Substitutions in a nanobody against thioredoxin

The target is thioredoxin from Betaproteobacteria: MAIGYKTMPPQPPDYGSGPAVLEFGVDWCSHCRGAQESIGQVLGGVAGLAHYRIEDGPGRPLGRAFKIKRWPTLVFLHDGREVERLVRPVGVEPIREALDKALHPPAADDKAAAAL

The starting nanobody, numbered sequentially along its chain, is: QVQLQESGGGLVQAGGSLRLSCAASGSISPPELMGWYRQAPGKQRELVAAISIFLEPKYANSVKGRFTISRDNAANTVYLQMNSLKPEDTAVYYCNVITQEENEDPQEYWGQGTQVTVSS

Nothing here is measured at the bench: all structures and effects on binding are computed predictions.

The first candidate carries Phe54Tyr, which is predicted to be harmless but no improvement. In the binder's CDR2 loop, either ring rests against target Ser30 and Arg33. Tyrosine adds only a hydroxyl, which finds no new partner here. The starting design remains the parent, the best design so far, on which the next candidate is built.

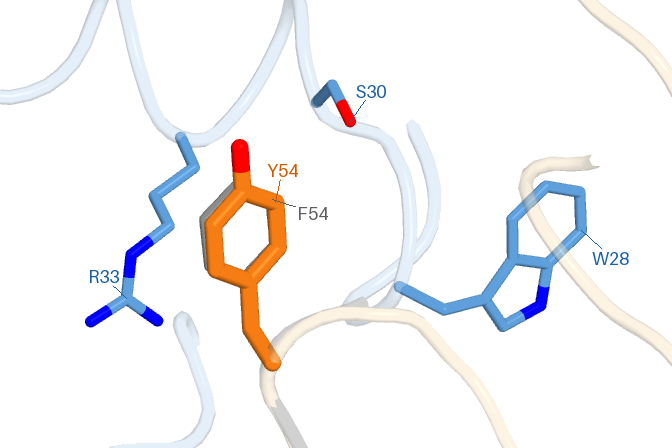
Phe54Tyr is shown near target Trp28, Ser30 and Arg33, with the old side chain gray, the new one orange and target residues blue. Throughout, dashed lines are the polar contacts of just the one model drawn; the description keeps to bonds found in a majority of the models.

Leu55Phe/Asp105Gln is expected to hurt badly. In the parent, Leu55 of CDR2 lies against target Met1, Asp27 and Trp28, while Asp105 of CDR3 forms a salt bridge with target Arg70. The candidate cannot be placed reliably on the target. Neutral glutamine cannot supply the charge pairing, and phenylalanine may crowd its neighbours, but the effects cannot be separated.

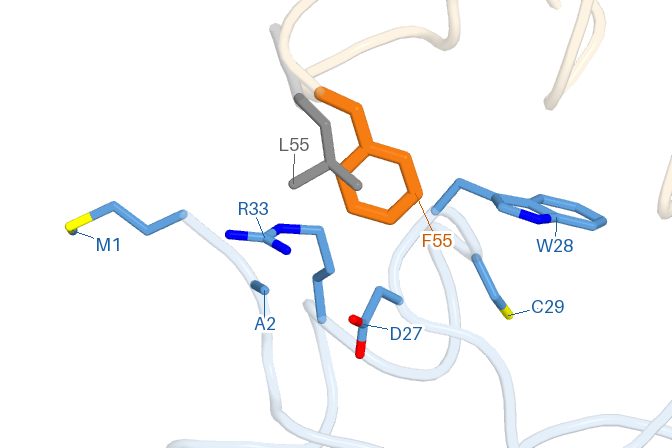
Leu55Phe is overlaid on the parent's pose beside target Met1, Asp27 and Trp28.

Asn103Gly gives a much poorer predicted binder. The parent's Asn103, in CDR3, makes a backbone hydrogen bond to target Arg70, whereas the candidate has no dependable binding arrangement. Glycine could in principle make the same bond, so its extra flexibility may be what unsettles the loop.

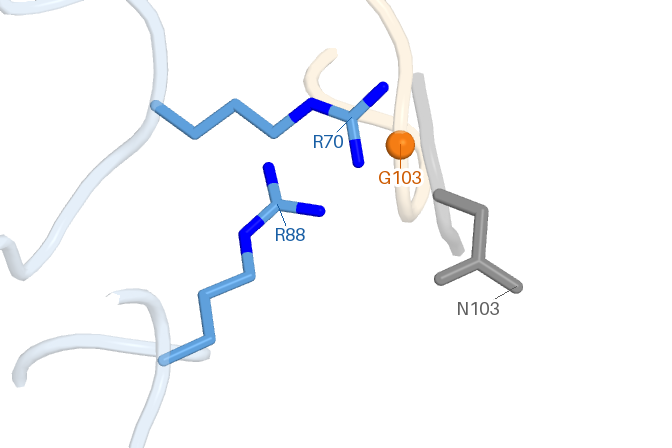
Asn103Gly is superimposed on the parent's pose near target Arg70 and Arg88.

Phe54Tyr/Glu108Tyr is predicted to be helpful. Binder residue 54 keeps its contacts with target Ser30 and Arg33. In CDR3, Glu108 has no lasting partner on the target, but Tyr108 reaches target Pro58, and aromatic faces often sit well against proline rings. Since Phe54Tyr alone makes little difference, Tyr108 probably supplies the gain. Both substitutions pass into the new parent.

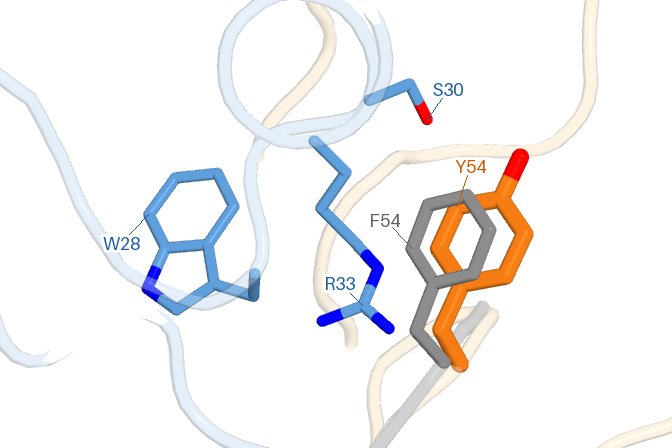
Phe54Tyr appears with target Trp28, Ser30 and Arg33.

With Glu102Tyr/Tyr108Glu, the nanobody is a poorer predicted binder. Glu102 in CDR3 makes a backbone hydrogen bond to target Arg88, while tyrosine there only grazes target His31 and Arg88. Returning binder position 108 to glutamate also gives up target Pro58. A new backbone hydrogen bond from binder Gln100 to target His31 apparently does not compensate, and the parent stays.

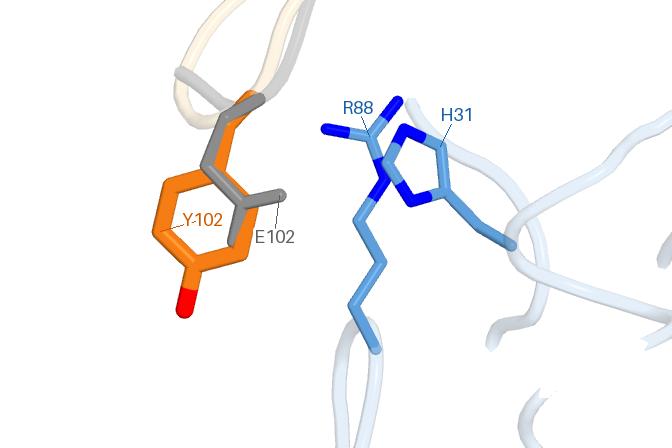
Glu102Tyr is drawn beside target His31 and Arg88.

Leu33Pro is predicted to be very harmful. Leu33, in the binder's CDR1, leans on target Trp28, and with proline no trustworthy complex emerges. Proline has less reach, lacks a backbone amide hydrogen and restricts the chain, so it could spoil both the hydrophobic contact and the local fold.

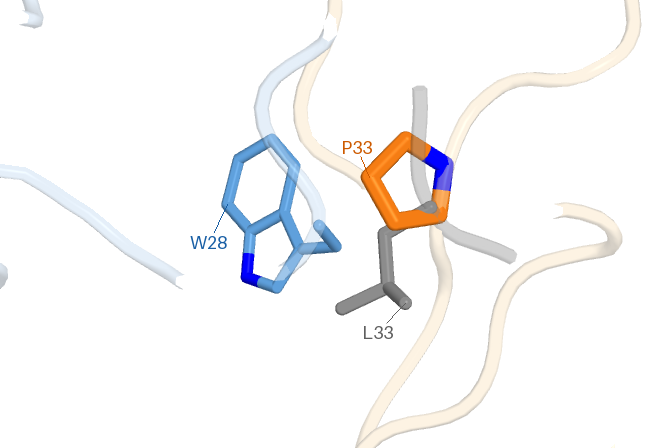
Leu33Pro is shown next to target Trp28.

The next candidate, Ile53Tyr, is expected to hurt. Ile53 in CDR2 just brushes target Ser30, and tyrosine holds no consistent contact with the target. So small a change in contacts does not readily explain the result. The parent keeps its isoleucine.

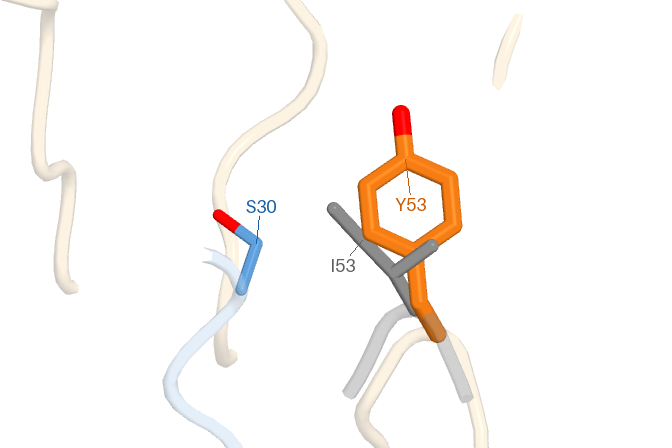
Ile53Tyr is pictured with target Ser30.

Gln100Leu makes a better predicted binder. Gln100, in CDR3, touches target His31 and Arg88 and hydrogen-bonds to the latter. Leucine instead nestles against target Trp28, Cys29 and Trp71, with a backbone hydrogen bond to target His31. Elsewhere, binder Glu104 loses its backbone bond to target Arg88. Covering the nonpolar tryptophan and cysteine surfaces seems to be worth more than the polar contacts surrendered, perhaps because exposed hydrogen bonds must compete with water. This candidate becomes the parent.

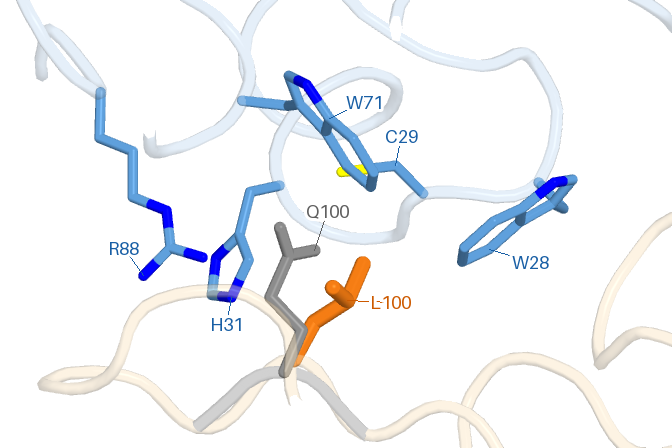
Gln100Leu is shown among target Trp28, Cys29, His31, Trp71 and Arg88.

Tyr54Ser/Glu104Asp is expected to hurt severely. The parent's Tyr54 lies along target Ser30 and Arg33, here also hydrogen-bonding to Ser30, and its Glu104 only skims target Arg70 and Arg88. The candidate's position on the target is uncertain. Loss of the aromatic ring is a plausible cause, given that phenylalanine and tyrosine both serve, but the shorter acid in CDR3 may contribute.

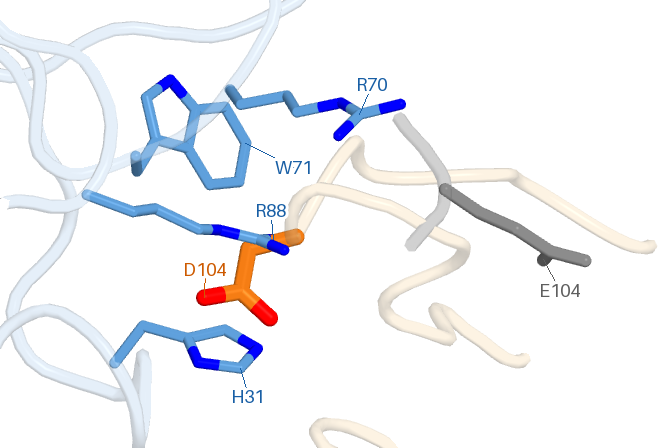
Glu104Asp is laid over the parent's pose near target His31, Arg70, Trp71 and Arg88.

For Leu33Phe/Leu55Pro, the result is a far poorer predicted binder. Both leucines of the parent touch target Trp28, and Leu55 also meets target Asp27. No reliable placement is found after the change. A bulkier ring in CDR1 and a constrained backbone in CDR2 could each disturb the fit around that tryptophan, so neither can be singled out.

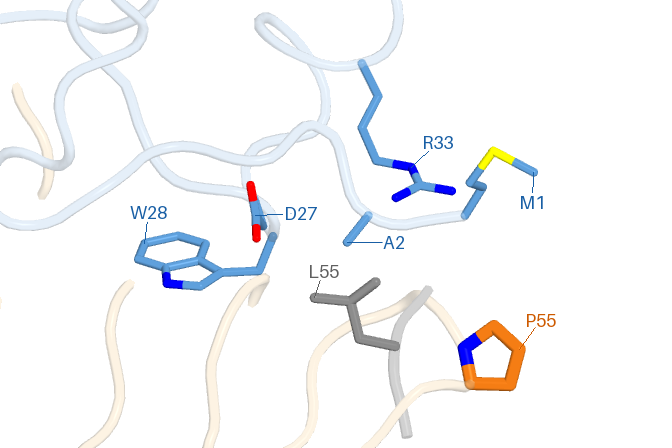
Leu55Pro appears near target residues including Asp27, Trp28 and Arg33.

Pro106Ile is expected to help. Pro106 in CDR3 contacts only target Trp71. Isoleucine spreads across target Lys69, Arg70 and Trp71, and its backbone hydrogen-bonds to the backbone of Lys69. Replacing proline frees an amide hydrogen, which may permit this pairing, provided the new side chain also fits. Binder Glu104 gains backbone bonds to target Arg70 and Arg88 as well, suggesting a better seated loop. Ile106 is carried forward.

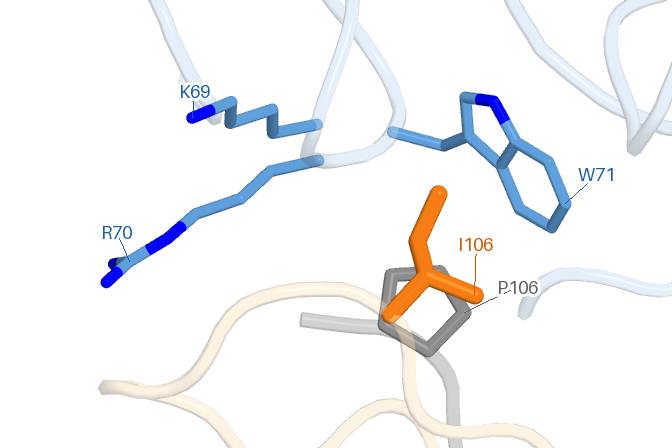
Pro106Ile is drawn with target Lys69, Arg70 and Trp71.

Asn103Asp/Tyr108Ser is predicted to be harmful. Aspartate at binder position 103 preserves the backbone hydrogen bond to target Arg70, but serine at 108 loses the tyrosine's contact with target Pro58. The missing ring is the likelier cause, in line with the earlier return to glutamate, although added negative charge in an already acidic loop may also matter. Neither substitution is kept.

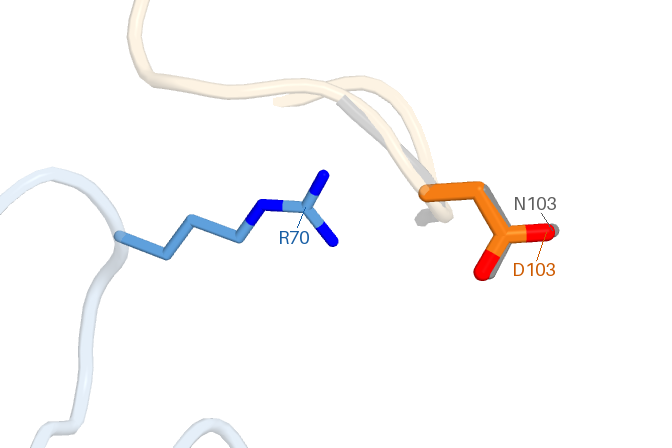
Asn103Asp is shown beside target Arg70.

Ile106Leu yields a much poorer predicted binder. The parent's Ile106 touches target Lys69, Arg70 and Trp71 and pairs with the Lys69 backbone, while the leucine version settles into no convincing complex. These side chains are isomers that differ in where they branch. Hydrophobicity alone therefore seems insufficient here, and exact shape may matter, though the contacts do not reveal how.

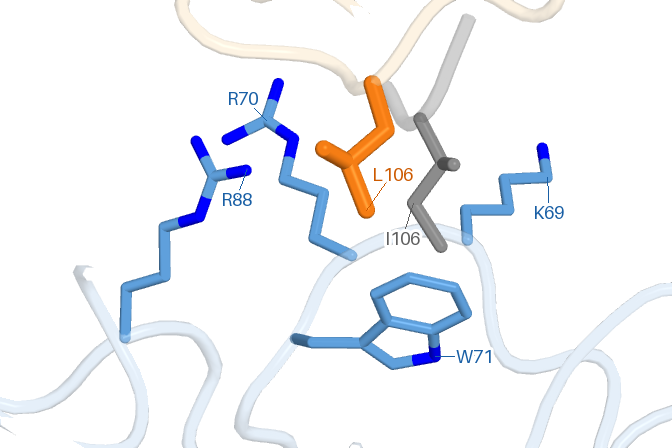
Ile106Leu is overlaid on the parent's pose among target Lys69, Arg70, Trp71 and Arg88.

Ile98Thr/Leu100Glu, both in CDR3, is predicted to be strongly harmful. Thr98 keeps isoleucine's contact with target Trp28 and adds Trp71. Glu100 abandons both tryptophans, touching target Cys29 and His31 and forming a salt bridge with Arg88. Other contacts shift too: binder Lys58 gains a salt bridge with target Glu55, binder Tyr108 meets target Gly57, and binder Trp110 meets target Pro58. Meanwhile, binder Glu32 loses its packing against target Ser30 and its bond to that residue's backbone, and binder Glu104 loses its backbone bond to target Arg88. The new salt bridges apparently cannot repay making the hydrophobic centre polar, and the parent stands.

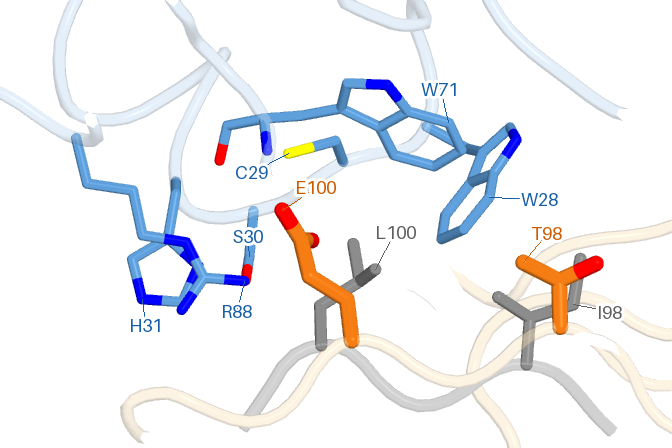
Ile98Thr/Leu100Glu is shown with target Trp28, Cys29, Ser30, His31, Trp71 and Arg88.

Ser52Thr/Ile106Asn is a better predicted binder. In CDR2, threonine touches target Trp28 as serine does, but brings an extra methyl group. Binder Asn106 retains the backbone pairing with target Lys69 and the contacts with Arg70 and Trp71, trading packing against Lys69 for a hydrogen bond to target Arg88. A compact amide may suit this arginine-lined edge. Binder Tyr108 now reaches target Trp71, while binder Asn103 loses its backbone bond to target Arg70. Neither substitution is tested alone, and both enter the parent.

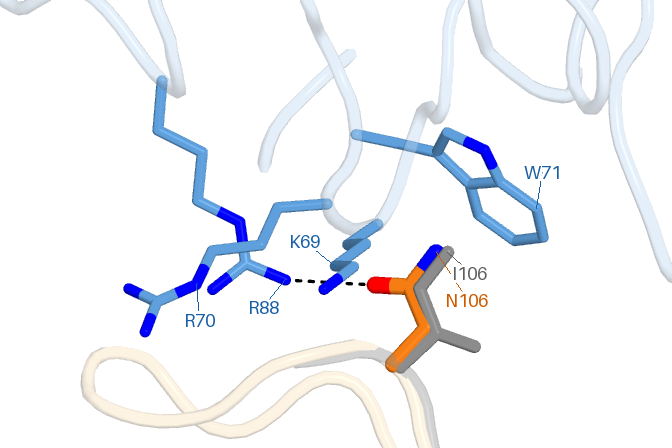
Ile106Asn is pictured beside target Lys69, Arg70, Trp71 and Arg88.

Asn106Trp is expected to hurt greatly. The parent's Asn106 hydrogen-bonds with target Lys69 and Arg88 and sits against Arg70 and Trp71, whereas the tryptophan candidate has no well-defined place on the target. Its large indole ring probably cannot fit a site where even leucine is poorly tolerated. Asparagine stays.

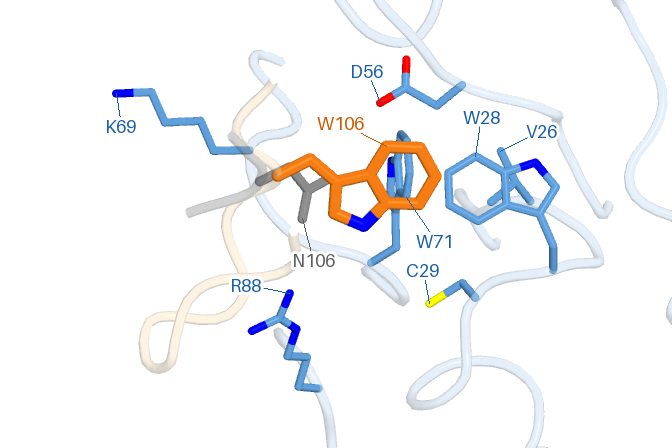
Asn106Trp is superimposed on the parent's pose near target residues including Trp28, Lys69, Trp71 and Arg88.

The best design overall carries Ser52Thr/Phe54Tyr/Gln100Leu/Pro106Asn/Glu108Tyr. It is a far better predicted binder than the starting nanobody, and its interface is modelled with confidence. Its sequence is: QVQLQESGGGLVQAGGSLRLSCAASGSISPPELMGWYRQAPGKQRELVAAITIYLEPKYANSVKGRFTISRDNAANTVYLQMNSLKPEDTAVYYCNVITLEENEDNQYYWGQGTQVTVSS

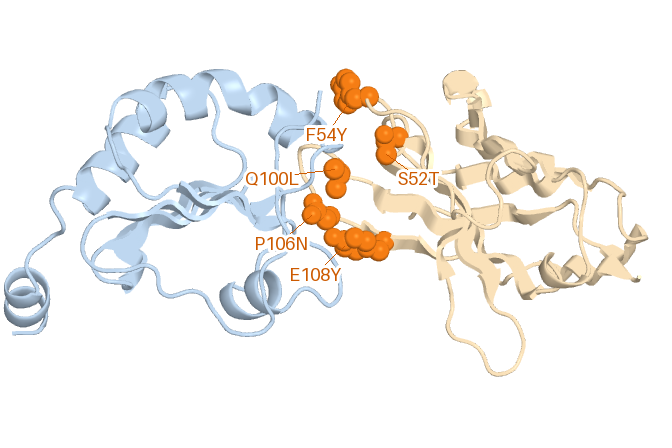
The whole final complex has the target in pale blue, the binder in pale orange and the side chains that differ from the start as orange spheres.

Against this target, the predictions favor a largely nonpolar cradle for target Trp28, built from binder Leu33, Thr52, Leu55, Ile98 and Leu100, with Leu100 extending to target Cys29 and Trp71. They favor aromatic rings on the binder's flanks: phenylalanine or tyrosine at 54 against target Ser30 and Arg33, and tyrosine at 108 against target Pro58 and Trp71. Binder Glu32, never varied, hydrogen-bonds to target Ser30.

Along the target's basic edge of Lys69, Arg70 and Arg88, the favored design uses backbone hydrogen bonds from CDR3 and a salt bridge from binder Asp105. Binder position 106 is selective, accepting isoleucine or, alongside Thr52, asparagine, but neither leucine nor tryptophan. The predictions also argue against proline at binder position 33, tyrosine at 53 and glycine at 103. With less certainty, because these come from paired substitutions, they discourage making 98 polar and 100 charged, replacing Leu55 with phenylalanine or proline, neutralizing Asp105, and stripping the rings from 54 or 108.